# A nanobody against a DUF3368 domain-containing protein

The target, a DUF3368 domain-containing protein: MSGIVSNATPLIYLAKVGKIDLLRKVFGEVFIPDEVKIEAVDRGKHLGERDAYVIERAIDEGWLKVLSAEIVEVPIKLEPGEAAVLSLAKKLGLREVLMDEVSARVAARLLDLTPRGTVFVLLKALEVKEIDLNGFLEVLNQMIRHGFRLKEEVYVEAVREARRVAAET

The starting nanobody: QVQLQESGGGLVQAGGSLRLSCAASGSISSIYGMGWYRQAPGKEREFVAAIFSGGYTGYADSVKGRFTISRDNAKNTVYLQMNSLKPEDTAVYYCAVWAESLDILIYWGQGTQVTVSS

Computed backbone of the complex, before any changes:
């Protein structure tokens, strides 16, 4: 099976900056557990967040799919949505998970899964030329403007890696 | 880059105790968590315990109640207090440090031998 299981944060910030289609273009199909759909769509609509409607449209278009899984145990405290993402990835036999919180990404590694942050989506989109370097920088900065948290050191690393990818063709 | 210096291993009788320590140096501002893995002869490396930013801890089921992880933030040093040791705890214990980057980087120590005799 191809595709990726995603946490709420990547959906929310890519939707806020109008680039949720990058997920489809990079991964094809994207799967989310019920807990993530409740967070990103149901709660977001209740709060009047416009990105919630963008995410709901991605579900309606059929490439963002909502599934459920029994929760697996991990030796690290996780939010319910994070535990559900890891559990769904194990159920589907998918090795990659899209998550930004460091504790969740460490938990993925403990379950022999490969965690990818939202910046990875942008780097992959750049690599396959769905966006250029200016597009990468604009999207990343727009996400940060909307509240996407990134340590200064990780931001510098992201820009350096983007320049390397853009220089390699 | 993060450099790790482990100490505290050795030979101990079953029921005894040991305390492992691991000091981190280098690019320490990126460290999110510190912990321990172990590898017994002929087996895969397995998670033992970790402590993360904010003080969260995690333990493998096989060591819960017997092992305690702690951290001295001023010294960037993690400690593993191992009590009620069993022959099954015999392994090389590796310090692990999780550093925040684009990907989660794991830095490994050289390992310290713990041998628990019956």
């Amino acid at each position: 099976m191809s595709g990726i299981v995603s946490n709420a944060t990547p959906l929310i910030y890519l939707a806020k900056v109008g680039k949720i289609d990058l997920l489809r273009k990079v991964f094809g199909e994207v799967f989310i557990p019920d807990e993530v759909k409740i967070e990103a769509v149901d709660r977001g609509k209740h709060l009047g967040e416009r990105d919630a409607y963008v995410i709901e449209r991605a579900i309606d278009e059929g490439w963002l799919k909502v599934l459920s899984a029994e929760i697996v145990e991990v030796p690290i405290k996780l939010e319910p949505g994070e535990a559900a993402v890891l559990s769904l990835a194990k159920k589907l036999g998918l090795r990659e998970v899209l998550m930004d919180e460091v504790s969740a990404r460490v938990a993925a590694r403990l379950l022999d899964l490969t965690p990818r942050g939202t910046v990875f989506v942008l780097l992959k989109a750049l690599e396959v030329k769905e966006i250029d370097l200016n597009g990468f920088l604009e999207v990343l900065n727009q996400m940060i403007r909307h509240g996407f948290r990134l340590k200064e050191e990780v931001y510098v690393e992201a820009v350096r890696e983007a320049r390397r990818v853009a220089a390699e063709t | 880059q993060v450099q790790l210096q482990e100490s505290g291993g050795g030979l101990v009788q079953a029921g005894g105790s040991l305390r492992l320590s691991c000091a981190a140096s280098g690019s320490i501002s990126s460290i999110y968590g510190m912990g321990w893995y172990r590898q017994a002869p002929g087996k895969e490396r397995e998670f033992v315990a970790a402590i993360f930013s904010g003080g969260y801890t995690g333990y493998a089921d096989s060591v819960k109640g017997r092992f305690t992880i702690s951290r001295d933030n001023a010294k960037n040093t993690v400690y593993l207090q191992m009590n009620s040791l069993k022959p099954e705890d015999t392994a090389v214990y590796y310090c692990a440090v999780w550093a925040e980057s684009l990907d989660i980087l794991i830095y490994w120590g050289q390992g310290t031998q713990v041998t628990v005799s019956s």

Both chains are numbered sequentially, without an antibody numbering scheme. The site on the target combines a loop running through P75, I76 and K77, a helical patch around V102, R105 and V106, and a helix bearing V154, E157 and A158, with K151 nearby. All structures and binding effects here are computed, not measured, and may be mistaken. Each candidate adds mutations to the incumbent, the best design so far, and is compared with it.

## CDR3, CDR1 and the target's helices

We begin with Y32D/D103G/I104H. The binder's Y32 rests on target V102 and its I104 on target R105, while its D103 only grazes the target's R105, P115 and R116. The candidate ranks far worse. It cannot be placed with confidence. Polar groups may suit those packing sites poorly, but no single mutation can be blamed.

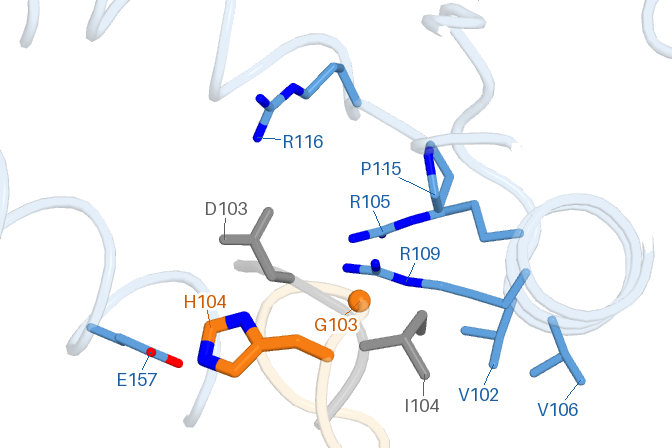
I104H and D103G are overlaid on the earlier pose near target R105, V106 and R116, with old side chains gray, new ones orange and target residues blue. The close-ups each come from a single predicted structure, whose polar contacts are dashed; the text follows the consensus of the predictions, so the two can differ.

Next, S29H alters a CDR1 serine that brushes the target's K151 and E153. Predicted binding is essentially unchanged, so the incumbent stays. Histidine makes the same glancing contacts, suggesting spare room at this edge.

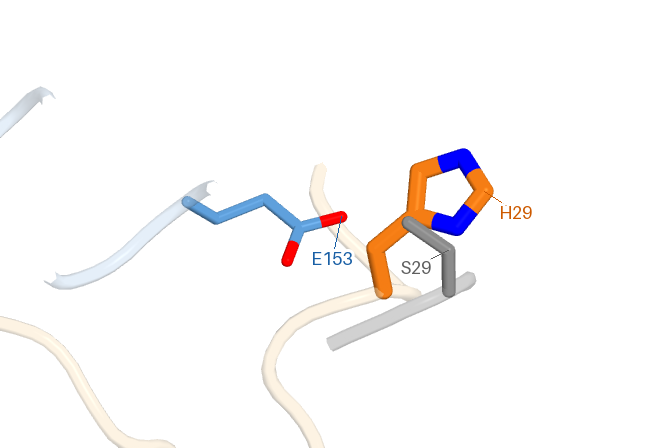
S29H is shown beside target E153.

S29T/L102I pairs that edge position with a CDR3 leucine, which packs against target V119, E157, A158 and E161 and hydrogen-bonds through its backbone to R105. This ranks about level and is not kept. Isoleucine preserves those contacts and reaches target L123, while threonine skims E153. The pocket apparently accepts either branched hydrocarbon.

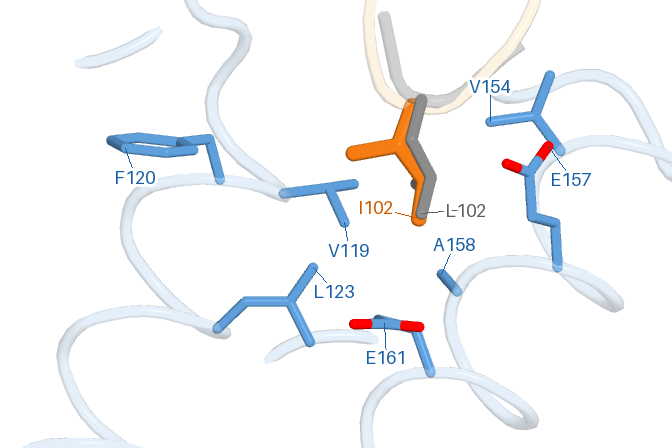
L102I is shown among target V119, L123, V154 and A158.

E100K/L102Y/D103S changes that same leucine, the lightly engaged D103, and E100, which lies against target V102 and V154 and forms a salt bridge with K151. The result is a large predicted loss. No reliable pose emerges. Lysine could repel target K151, and tyrosine could overfill the leucine's pocket.

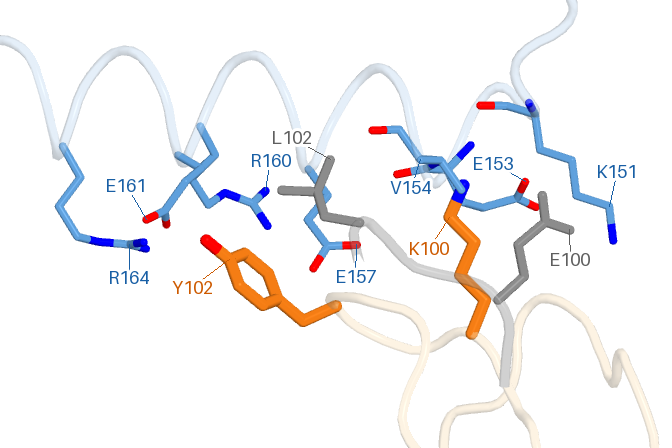
L102Y and E100K are overlaid on the earlier pose near target K151, V154, E157 and E161.

In W98Y/L102R, the leucine changes along with a tryptophan that covers target V106. This is a poorer predicted binder. Its placement is uncertain, so we can only reason from chemistry: despite nearby glutamates, arginine may fit badly against target V119 and A158, and tyrosine offers less surface than tryptophan.

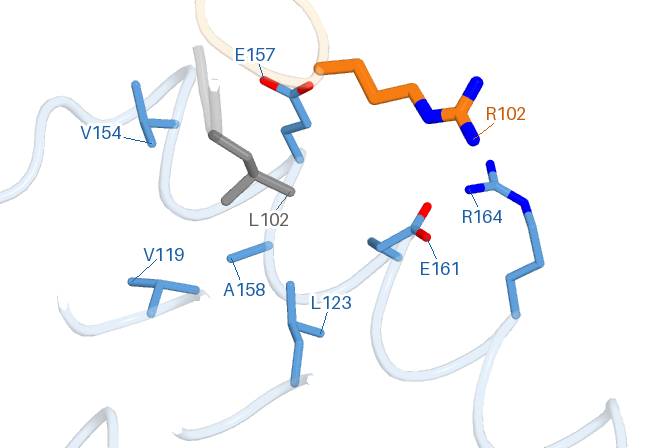
L102R is overlaid on the earlier pose near target V119, A158, E157 and E161.

Now consider I104L/I106T. The binder's I104 leans on target R105, and its I106 has no stable contact. The pair ranks better and becomes the incumbent. Leucine spreads across target R105, V106 and R109, while threonine stays unengaged. Elsewhere, binder F52 reaches target S103, and binder Y59 makes a backbone hydrogen bond with P75. Better seating may explain the gain, though neither mutation is isolated.

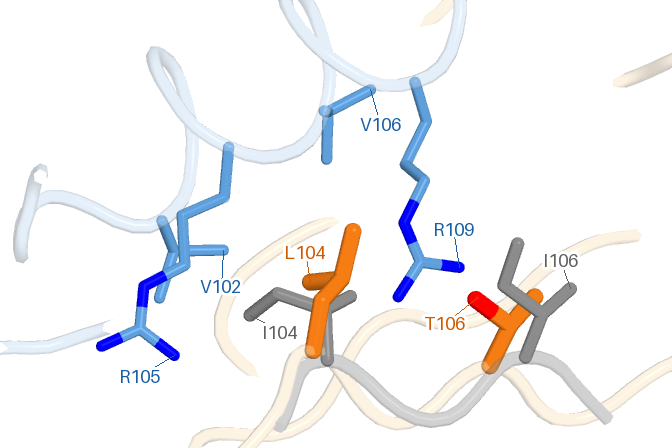
I104L and I106T are shown with target R105, V106 and R109.

## CDR2 and its surroundings

Y56S replaces a CDR2 tyrosine that makes only passing contact with target K77. It is predicted to bind better, and we carry it forward. Serine is just as lightly engaged, although binder S29 gains a hydrogen bond to target E153. The local contacts do not explain the gain; perhaps losing the ring lets the loop settle.

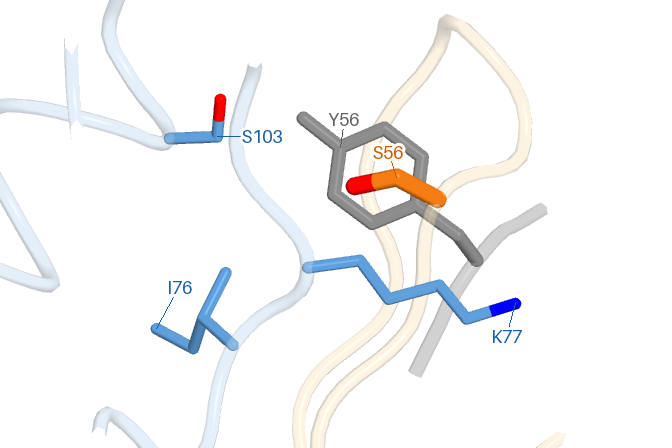
Y56S is shown near target I76, K77 and S103.

S56D/G58K/S101T changes that serine, a glycine skirting target P75 and I76, and CDR3's S101, which hydrogen-bonds to target E157 and, through its backbone, to R105. Predicted binding falls sharply. There is no dependable pose to inspect. New charges beside the target loop or crowding at position 101 could each contribute.

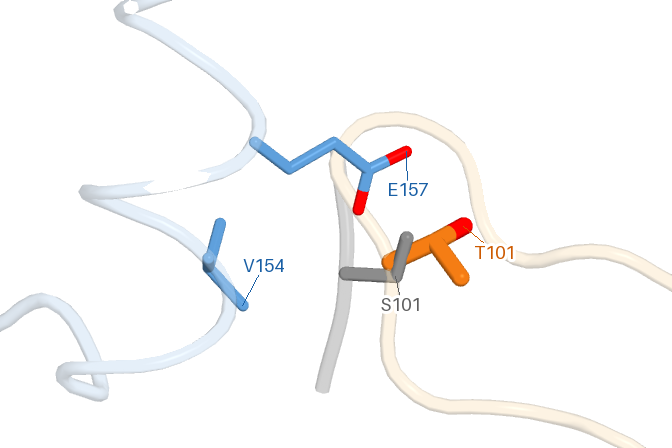
S101T is shown with target V154 and E157.

Y32G/F52T/W98E replaces aromatic side chains: Y32 on target V102, W98 on target V106, and F52 across the target's I76, V102, S103 and V106. The candidate is a far poorer predicted binder. It finds no convincing position, plausibly because so much hydrophobic surface disappears at once. That does not show that every ring is needed.

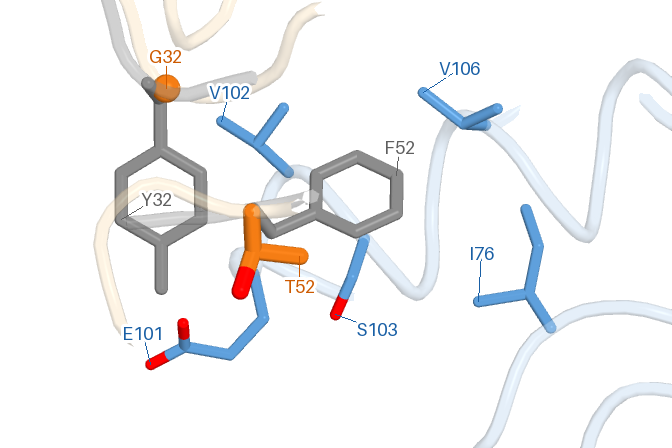
F52T and Y32G are overlaid on the earlier pose near target I76, V102 and V106.

## Around the binder's E100 and S101

G33A/E100D adds a methyl group at a CDR1 position with no lasting contact, and shortens the glutamate now packed against target K151 and V154. It ranks worse. Aspartate sits against target V102 and forms a salt bridge with R105, while alanine remains unengaged. The binder's S29, Y37 and F47 lose their respective contacts with target E153, L110 and I76. The new ion pair apparently fails to compensate.

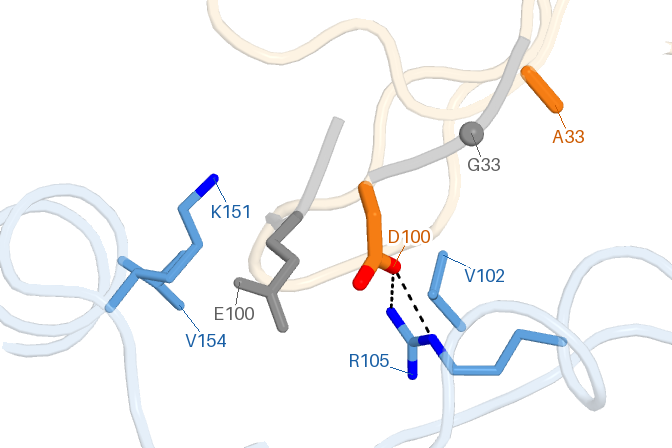
E100D and G33A are shown with target V102, R105, K151 and V154.

E100D/S101T combines that shortening with a change to the serine bonded to target E157 and R105. Here the predicted loss is large. Aspartate forms salt bridges with both R105 and K151, but threonine keeps only the backbone bond to R105, and the same outlying contacts disappear. Losing the bond to E157 may matter more than adding charge pairs.

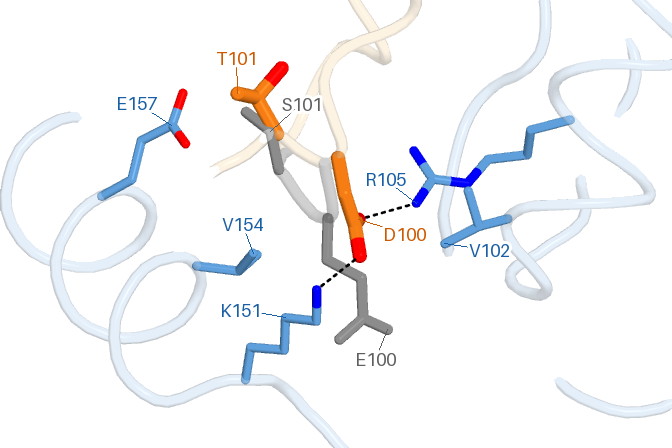
E100D and S101T are shown near target R105, K151 and E157.

G58W/S101D/L104Y changes the glycine near target P75 and I76, the serine bonded to E157, and the leucine now resting on R105 and V106. It is predicted to bind much worse. The complex cannot be modelled reliably. Aspartate would face the negative charge of target E157, and either large ring might crowd the interface.

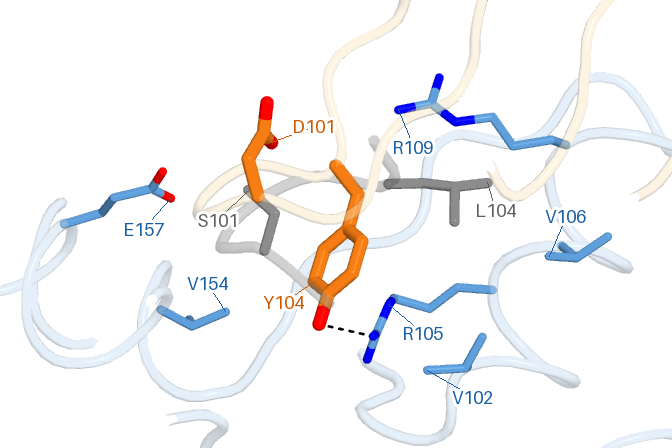
L104Y and S101D are shown with target R105, V106, R109 and E157.

With T57W/L104I, that leucine reverts to isoleucine, and tryptophan replaces a threonine whose backbone bonds to the backbone of target K77. The ranking hardly moves, and the incumbent remains. Tryptophan retains the bond and packs against K77, isoleucine still covers R105 and V106, and binder D103 loses a salt bridge with target R116. A backbone bond can plausibly survive very different side chains.

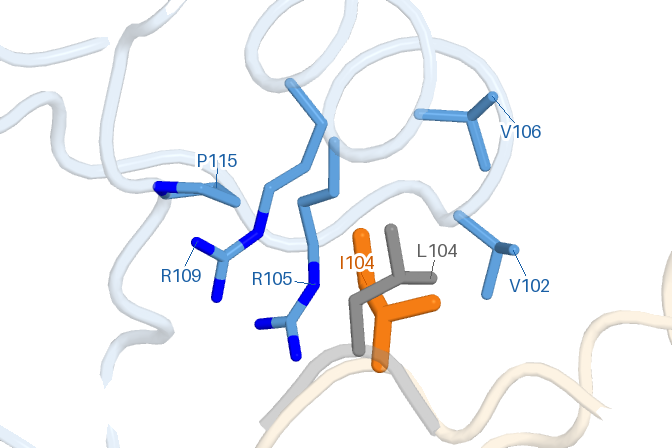
L104I is shown near target R105, V106 and R109.

G33A now comes alone, at the glycine with no persistent target contact. It is predicted to weaken binding. Alanine just brushes target V106. Some contacts appear elsewhere, but binder S29 loses E153, F47 loses I76, and T57 loses its backbone bond to K77. Even a methyl seems to disturb the seating, so the loss with G33A/E100D need not come from the aspartate.

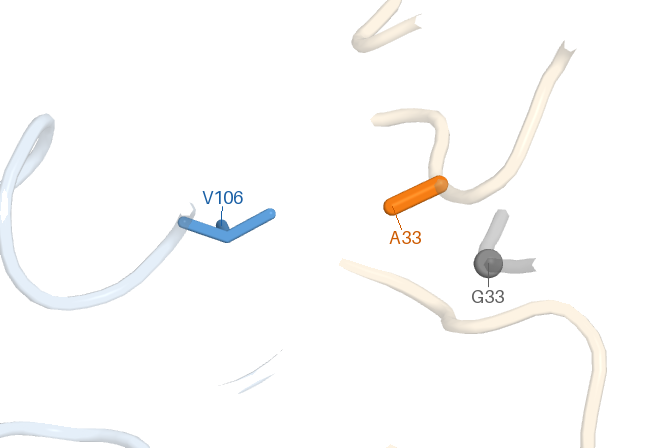
G33A is shown beside target V106.

S101T, also alone, modifies the serine that bonds to target E157 and R105. It ranks far worse. Both hydrogen bonds vanish, leaving only faint contact with R105, V154 and E157, and binder F52 slips off target V102. Threonine keeps a hydroxyl, but its branch probably spoils the geometry. This mutation could account for the large losses in both earlier candidates containing it.

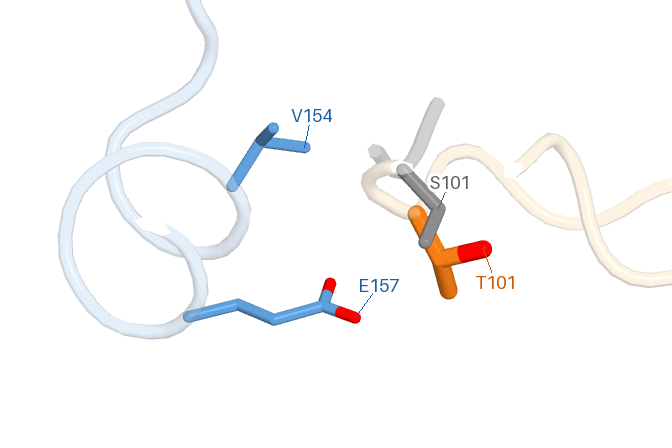
S101T is shown next to target V154 and E157.

## CDR1 and the patch around target V102

S29R/Y32G/L104I changes the serine bonded to target E153, the tyrosine on V102, and the leucine on R105 and V106. This gives a predicted gain, and all three mutations enter the incumbent. Arginine forms a salt bridge with target E157, binder S30 packs against K151, and isoleucine also contacts R109. Glycine scarcely meets V102, so the tyrosine is dispensable in this setting. Better access to the acidic helix is a plausible cause, but the credit cannot be divided.

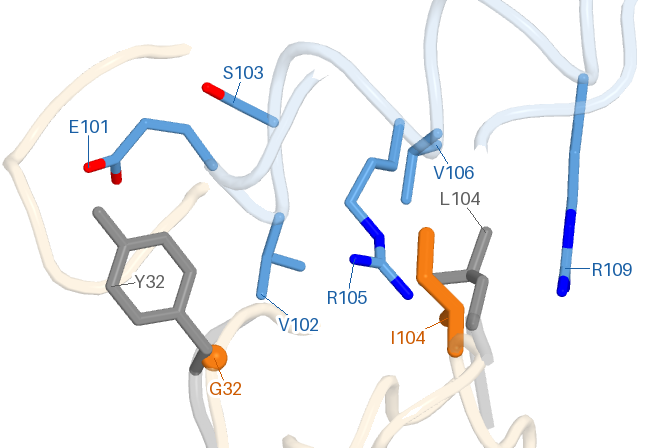
L104I and Y32G are shown with target V102, R105, V106 and R109.

F52Y adds a hydroxyl to the ring spanning target I76, V102, S103 and V106. The mutation is predicted to weaken binding greatly. The pose shifts, tyrosine retains only V106, and binder S30 loses its contacts with K151 and E153. This largely nonpolar patch probably has no room or partner for the hydroxyl.

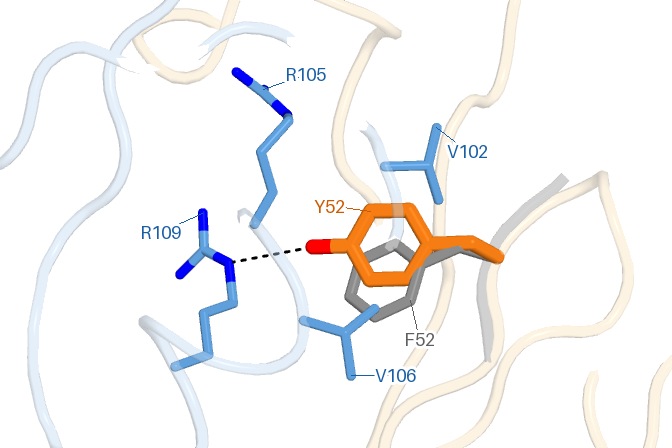
F52Y is shown near target V102 and V106, with the old binder overlaid on the new pose.

G32M puts a side chain back where glycine only grazes target V102. The candidate ranks worse, and the incumbent holds. Methionine does pack on V102, while binder E100 trades target K151 for V154. The contacts give no clear explanation, though bulk here may nudge the neighbouring CDR3.

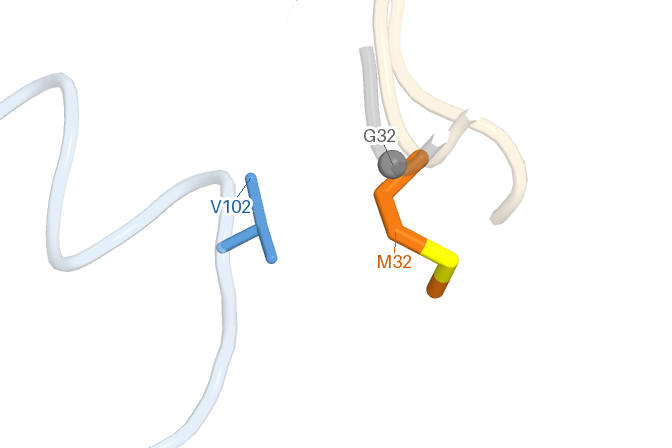
G32M is shown beside target V102.

## The whole interface

The best design overall is the incumbent produced by S29R/Y32G/L104I: QVQLQESGGGLVQAGGSLRLSCAASGSIRSIGGMGWYRQAPGKEREFVAAIFSGGSTGYADSVKGRFTISRDNAKNTVYLQMNSLKPEDTAVYYCAVWAESLDILTYWGQGTQVTVSS

It differs from the start by S29R/Y32G/Y56S/I106T, with position 104 back at isoleucine. It is a far better predicted binder than the starting nanobody, and its interface is modelled with confidence.

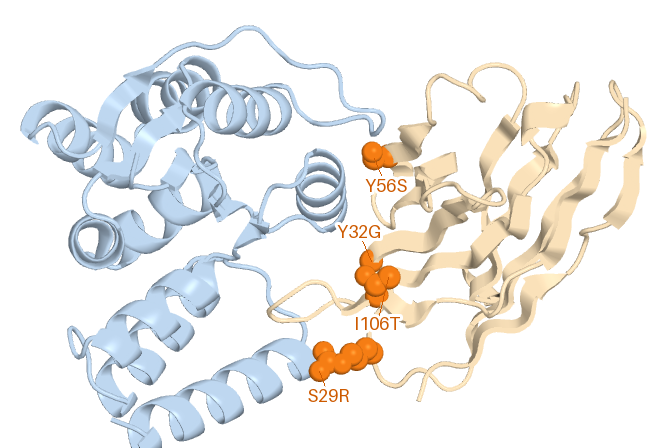
The final complex shows the target in pale blue and the binder in pale orange, with side chains that differ from the start as orange spheres.

So what does this target want? The predictions favor a hydrophobic centre, with binder F52 across target I76, V102 and V106, supported by W98 on V106 and framework F47 on P75, I76 and L110. They favor leucine or isoleucine at binder position 102, against target V119 and A158, and at 104, along R105 and V106.

Around that centre, they favor well-placed polar groups. Binder S101 bonds to target E157, R29 pairs with the same glutamate, S30 bonds to E153, and E100 lies against K151. In CDR2, the backbones of T57 and Y59 bond to the target loop, with serine preferred to tyrosine at 56.

The clearest things to avoid, according to single mutations, are threonine at binder position 101, tyrosine at 52, and replacing the glycines with methionine at 32 or alanine at 33. Large or charged residues at 58 and 102 are suspect too, though tested only in combinations. Added contacts alone do not ensure a predicted gain; the predictions favor side chains that let the rest of the interface stay seated.